# Side-chain changes in a minibinder for a DUF3280 protein

Our target is a DUF3280 domain-containing protein from Roseobacteraceae.

Target sequence: MLARLTLVLMSLAMPAVAGGKVAFFGLSYLDDSLQTQELGQDPAELQRLAMLTQMVRDRFTAAGYDLVDLAPVQDKLDGVTNPAKCYGCDTRMAAELGSDFSLVGEVQKVSNLILSMNLQMRAASTGEMVKGRVVDIRGNTDESWRRGMEYILRNTFFREEHE

Starting binder: DEDEVVDDDDETRLKFLSNIKKLMKLLVKFIKENKGLSEEELIEKGLKKFKEFLKDKKNRKDYIKEIKHTTKEFKNN

Every structure and binding effect here is a prediction from modelled interfaces, not a measurement.

## The N-terminal loop and the helices

We begin with V6Y and H69Q. The binder's loop residue V6 pairs its backbone with target D136 and touches target R138, while its H69, in helix 3, hydrogen-bonds to target N112. With both changes, binding is expected to decrease relative to the starting design. No reliable pose emerges. Tyrosine may crowd the backbone pairing, or glutamine may suit N112 less well.

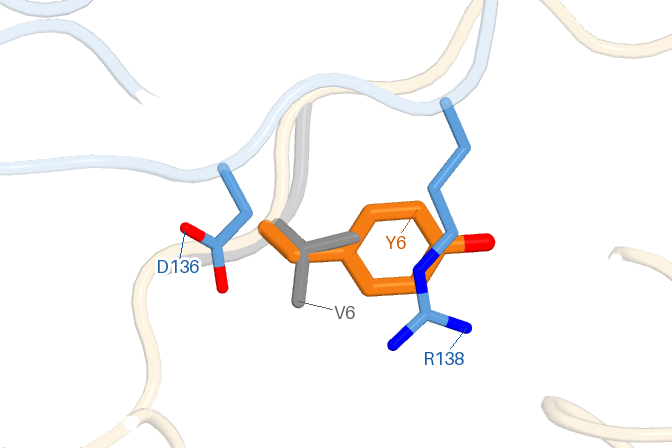
V6Y beside target D136 and R138, with the old side chain gray, the new one orange and target residues blue. In every panel, a dashed line is a polar contact in that particular model; a bond that most other predictions lack is treated as absent in the text.

The starting design remains our running best, and we try E66D and N77R. In helix 3, E66 hydrogen-bonds to target Q35, S111 and the L113 backbone; terminal N77 grazes target L39. The complex is predicted to form less readily, and its geometry is uncertain. Aspartate keeps the charge but may be too short to reach those partners.

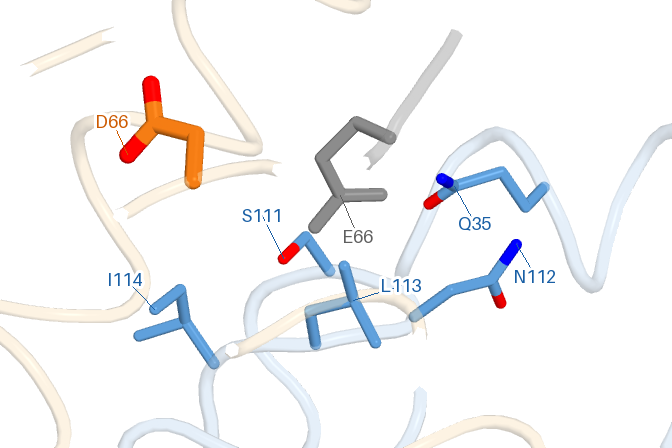
E66D overlaid on the earlier pose, near target Q35, S111 and L113.

Next come V5S and I20V. V5 nestles among target V135, I137, R147, G148 and Y151, and I20, in helix 1, rests on target V110 and I114. The pair is a predicted setback, with no dependable pose. Both changes remove nonpolar surface, and a small polar serine seems ill suited to V5's greasy surroundings.

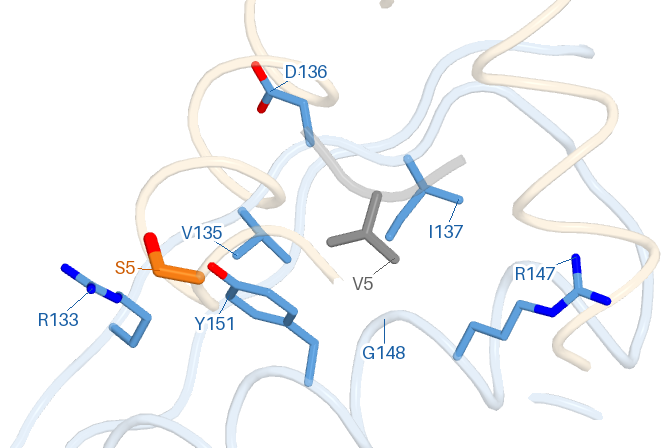
V5S overlaid on the earlier pose, among target V135, I137, R147 and Y151.

## Along helix 1

F16 lies against target I114 and R138, and K21 against target V110. Swap in F16Y and K21V, and we expect a weaker binder. The model cannot place it with confidence. Perhaps the added hydroxyl is unwelcome, or valine, a poor helix former, cannot replace lysine's long chain.

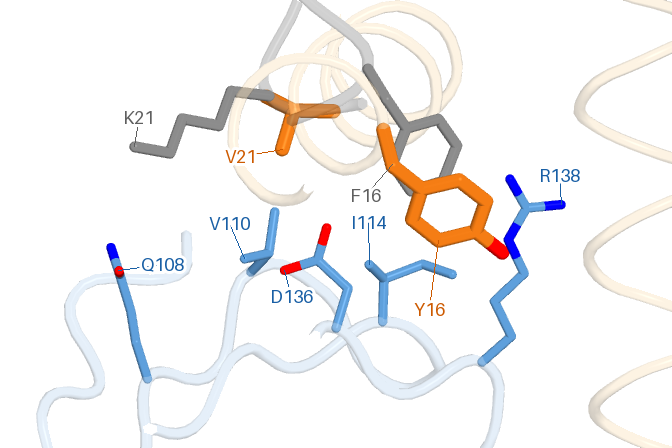
F16Y and K21V overlaid on the earlier pose, near target V110, I114 and R138.

This step makes the changes R13Y and M24F. R13 forms a salt bridge with target D136 and a hydrogen bond with target S116; M24 touches target Q35 and S111. The predicted outcome is a decline, without a settled pose. Tyrosine cannot supply the salt bridge, and either rigid ring might fit poorly where a flexible chain sat.

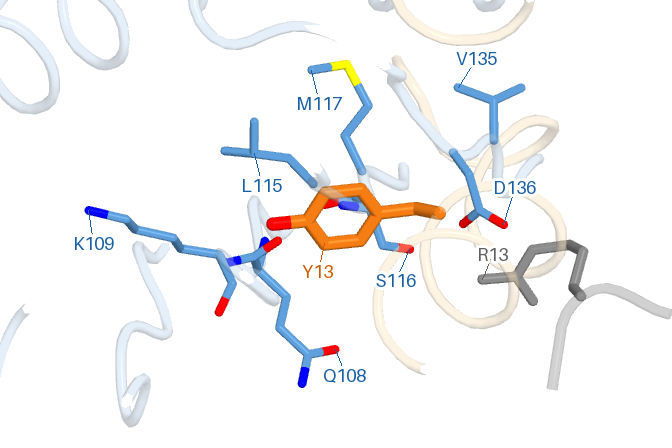
R13Y overlaid on the earlier pose, near target S116 and D136.

Now take E2Q and F16Q. Loop residue E2 only brushes target R138, whereas F16 packs against both it and target I114. All told, this variant is predicted to bind more weakly. Its placement is unresolved, but losing an aromatic face looks costlier than neutralizing a peripheral charge.

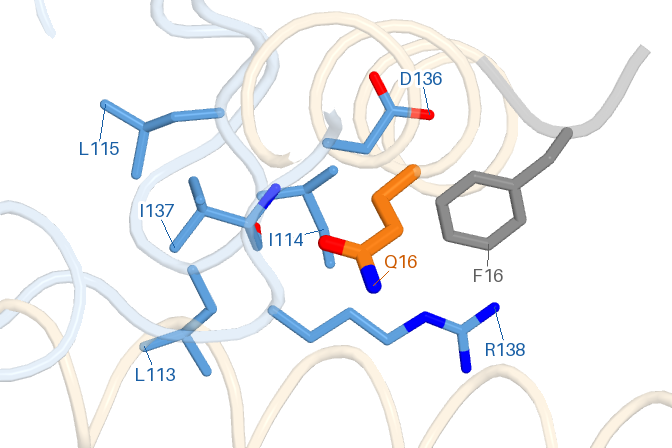
F16Q overlaid on the earlier pose, near target I114 and R138.

Farther along the helix we try M24V and V28I, where M24 meets target Q35 and S111, and V28 meets target E38. Binding is expected to increase, and this becomes the running best. V24 keeps methionine's partners, while I28 reaches target L34 and Q35 as well as E38. Isoleucine's extra carbon may fill space against the target helix, though the two changes share the credit.

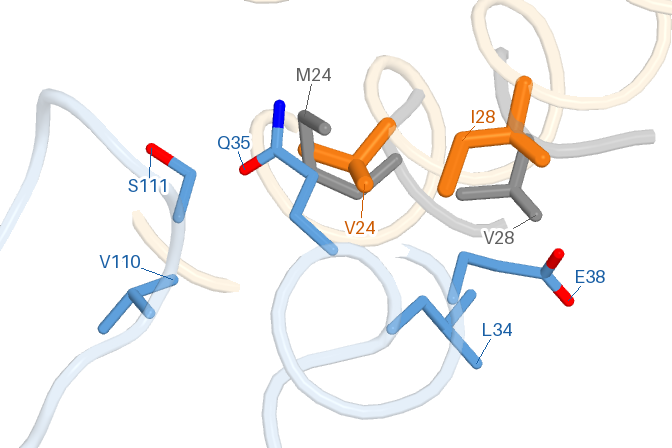
M24V and V28I beside target L34, Q35, E38 and S111.

## Around target R138, D136 and E38

Our next step combines E4I and T70S. Loop residue E4 meets target R138 through a backbone hydrogen bond and a salt bridge; T70, in helix 3, hydrogen-bonds to target Q35. The complex should form less readily, according to the prediction. With no trustworthy pose, we cannot separate the lost charge from the lost methyl group.

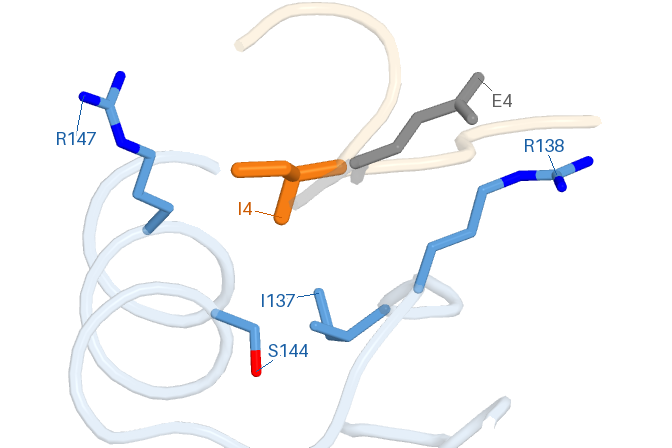
E4I near target R138, S144 and R147.

Consider L17H with N77H. In helix 1, L17 packs against target V110 and D136, while N77 skims target L39. The pair is a large predicted improvement, and we carry it forward.

H17 preserves the packing and adds a hydrogen bond to D136, plausibly a better match for a carboxylate than leucine offers. H77 settles against L39. Elsewhere, binder D62 reaches target R138 and binder E73 bonds to target N112, while E4's salt bridge and R13's bond to target S116 disappear. With so much shifting, neither histidine earns sole credit.

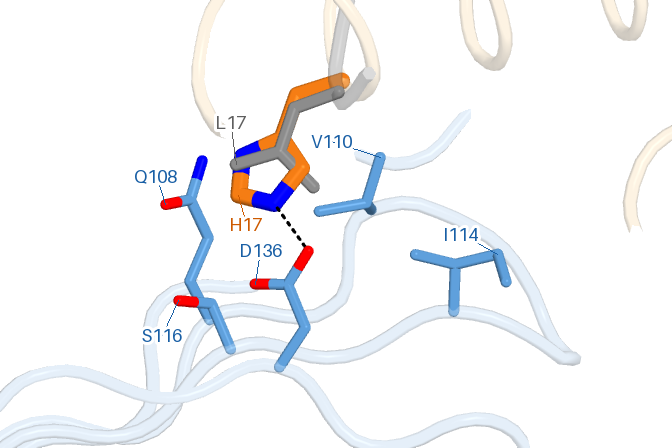
L17H beside target V110, I114 and D136.

E4 still holds target R138 by its backbone, and F74, in helix 3, touches target Q35, E38 and L39. Swap in E4F and F74Y, and predicted binding stays about level, so we keep the running best. F4 retains the backbone bond and leans toward target E143 and S144, which binder D3 stops touching. Y74 trades some packing for a hydrogen bond to E38. Gains and losses may cancel.

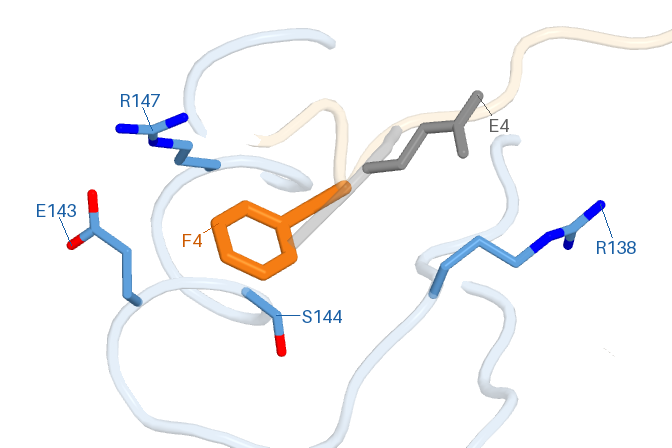
E4F near target R138, E143 and S144.

The changes now are K32H and E66K. In helix 1, K32 forms a salt bridge with target E38, and E66 hydrogen-bonds to target Q35 and S111. The predicted outcome is a steep decline, and no credible pose remains. Histidine is short and mostly uncharged, and lysine cannot accept hydrogen bonds as glutamate does, so both polar links could fail.

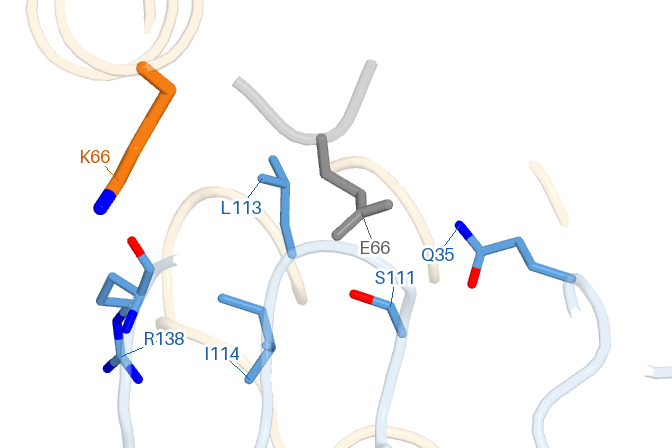
E66K overlaid on the earlier pose, near target Q35, S111 and L113.

We return to the loop with E4D and V6I. E4 and V6 pair their backbones with target R138 and D136 respectively, and both pack against R138. Overall, the variant is computed to bind more weakly. The backbone bonds survive, D4 turns to target S144 and I6 adds packing on D136, but binder D3 loses S144 and binder F16 loses R138. Even conservative changes may displace their neighbours.

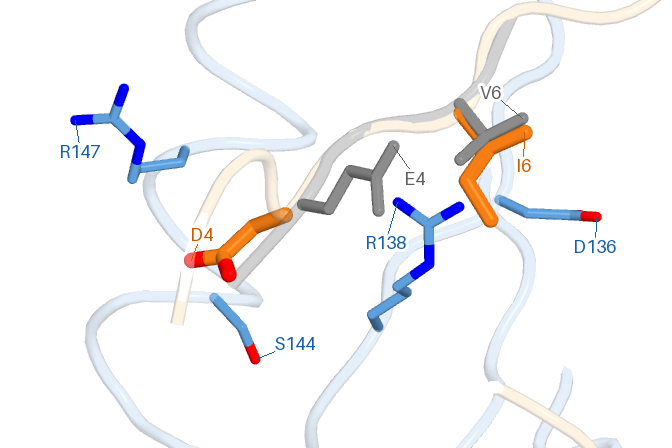
E4D and V6I beside target D136, R138 and S144.

Next we try E4Y, where glutamate contacts target R138, with T70H, where threonine bonds to target Q35. Binding is expected to fall far below the running best. Y4 keeps the backbone bond and spreads over target E143, S144 and R147. H70 gives up Q35 for target L39, binder E73 loses its bond to target N112, and binder D62 leaves R138 as the like-charged binder K58 approaches. Since F4 seemed tolerated, I suspect H70 unsettles helix 3.

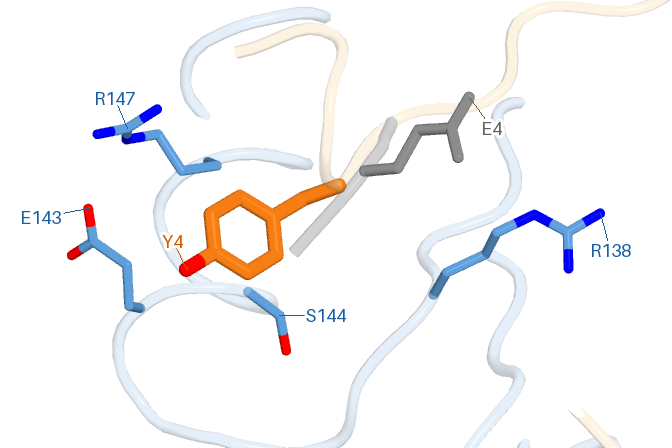
E4Y near target R138, E143, S144 and R147.

## The target's T141 loop and its V110 to I114 patch

D3 hydrogen-bonds to target T141 and touches target S144 and R147; E73, in helix 3, contacts target L39 and bonds to target N112. With D3N and E73V, the complex is predicted to form more readily, giving us a new running best.

N3 keeps the T141 bond and also meets target E143, perhaps because it no longer carries a repelling charge. V73 offers L39 a nonpolar partner, while binder H69 takes over the N112 bond and binder E66 packs against target L113. Either change could be responsible.

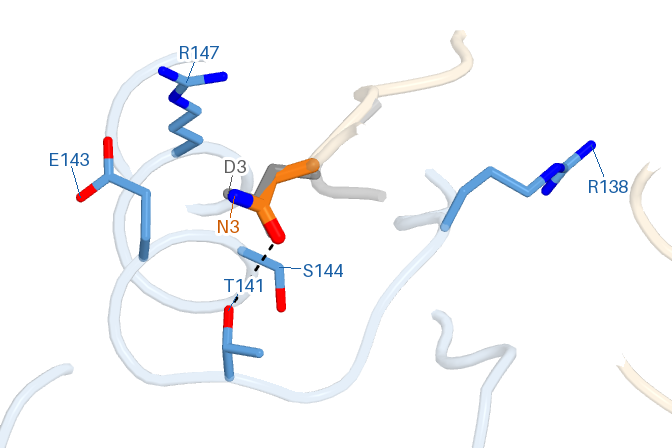
D3N beside target T141, E143, S144 and R147.

Now we pair K32Y with E66P. K32 supplies the salt bridge to target E38, and E66 engages target Q35, S111 and L113. This is a severe predicted setback, leaving no convincing pose. Tyrosine removes the charge, and proline probably distorts helix 3 besides removing its hydrogen bonds there.

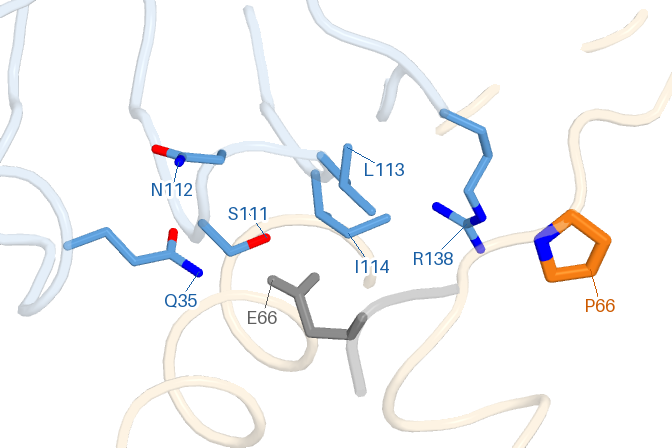
E66P overlaid on the earlier pose, near target Q35, S111 and L113.

N3 bonds to target T141, and E66 to target Q35 and S111. Put in N3H and E66Y, and we expect a much weaker binder. H3 loses T141. Y66 keeps S111 but loses Q35, and binder T70 and F74 leave Q35 too, while binder K58 nears the like charge of target R138. The bulky ring may push helix 3 out of position.

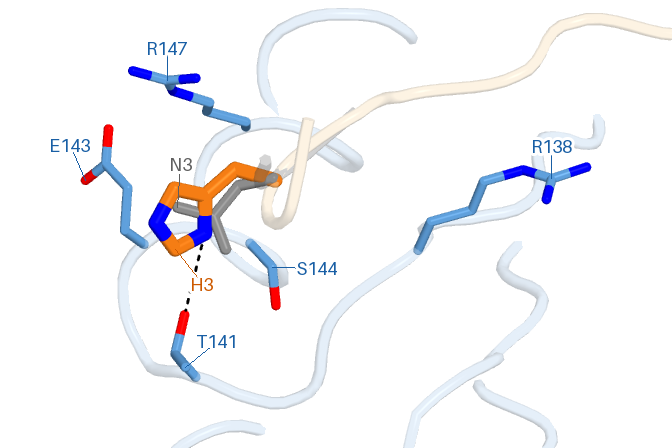
N3H near target T141, E143 and R147.

This step brings E4F and N59H. E4 pairs with target R138, which the binder's loop residue N59 scarcely reaches. The predicted outcome is essentially no change, so the running best stands. H59 remains peripheral. F4 keeps the backbone bond and covers target E143, S144 and R147, but binder N3 loses T141, E143 and S144 on the target. Positions 3 and 4 appear to compete for one surface.

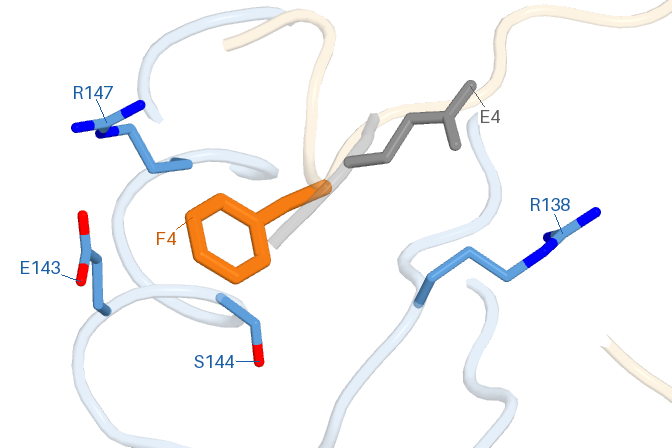
E4F near target R138, E143, S144 and R147.

Take E2D with I20V. E2 is at the fringe of target R138, and I20 sits on target V110 and I114. All told, the variant is predicted to bind about the same, and we leave it aside. D2 stays marginal and V20 keeps both partners, though binder E66 slips off target L113. Valine seems sufficient here, which points toward V5S in the earlier pairing, albeit in a different background.

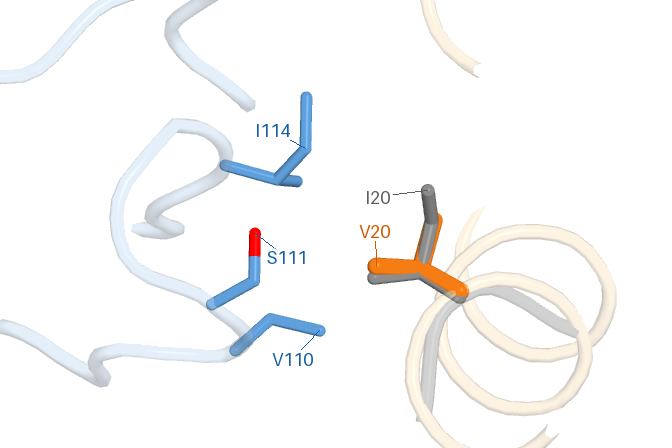
I20V beside target V110 and I114.

We also try R13H and I20Q. R13 now packs against target V134 and D136, and I20 against target V110 and I114. Binding is expected to drop sharply, with no reliable pose. Glutamine would put a polar amide on a hydrophobic patch, and histidine may lack arginine's reach.

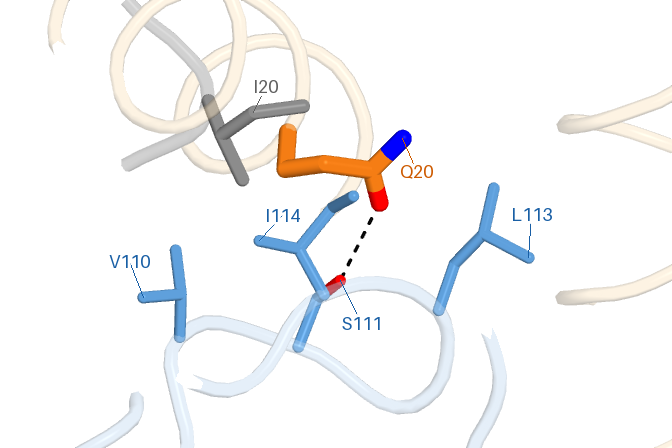
I20Q overlaid on the earlier pose, near target V110 and I114.

## What this target wants

The overall best design carries D3N, L17H, M24V, V28I, E73V and N77H. Its modelled interface is confident, and it is predicted to bind far better than the start.

Final binder: DENEVVDDDDETRLKFHSNIKKLVKLLIKFIKENKGLSEEELIEKGLKKFKEFLKDKKNRKDYIKEIKHTTKVFKNH

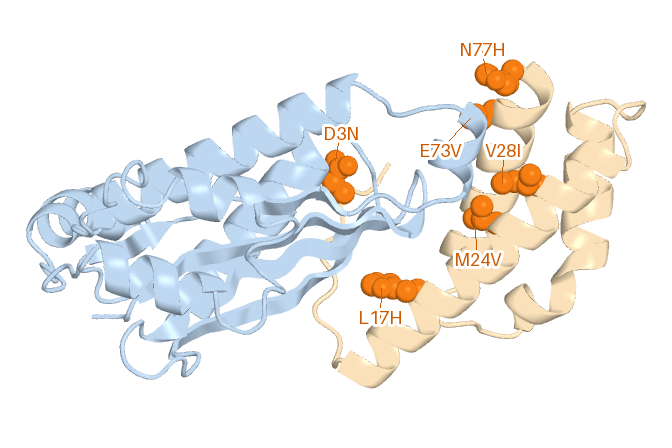
The final complex, with the target pale blue, the binder pale orange and side chains that differ from the start as orange spheres.

Because changes came in pairs, individual preferences remain inferences. In the binder's N-terminal loop, the predictions favor backbone pairing from positions 4 and 6 to target R138 and D136, a nonpolar V5 against target V135 and Y151, and a neutral hydrogen-bonding N3 at target T141. Binder D7 adds a salt bridge to target R133.

In helix 1, they favor hydrophobic F16 and isoleucine or valine at 20 over the target's I114 and V110 patch, with long R13 and hydrogen-bonding H17 at target D136. Aliphatic V24 and I28 suit target Q35 and L34, and positive K32 suits target E38.

In helix 3, they favor glutamate at 66 for target Q35 and S111, supported by T70, with H69 at target N112 and acidic D62 at target R138. Binder V73, F74 and H77 cover target L39.

The predictions argue against polar replacements at binder positions 5, 16 and 20, removing the positive charge at 13 or 32, and disturbing 66 or 70. Every variant that replaces E66 is predicted to bind more weakly.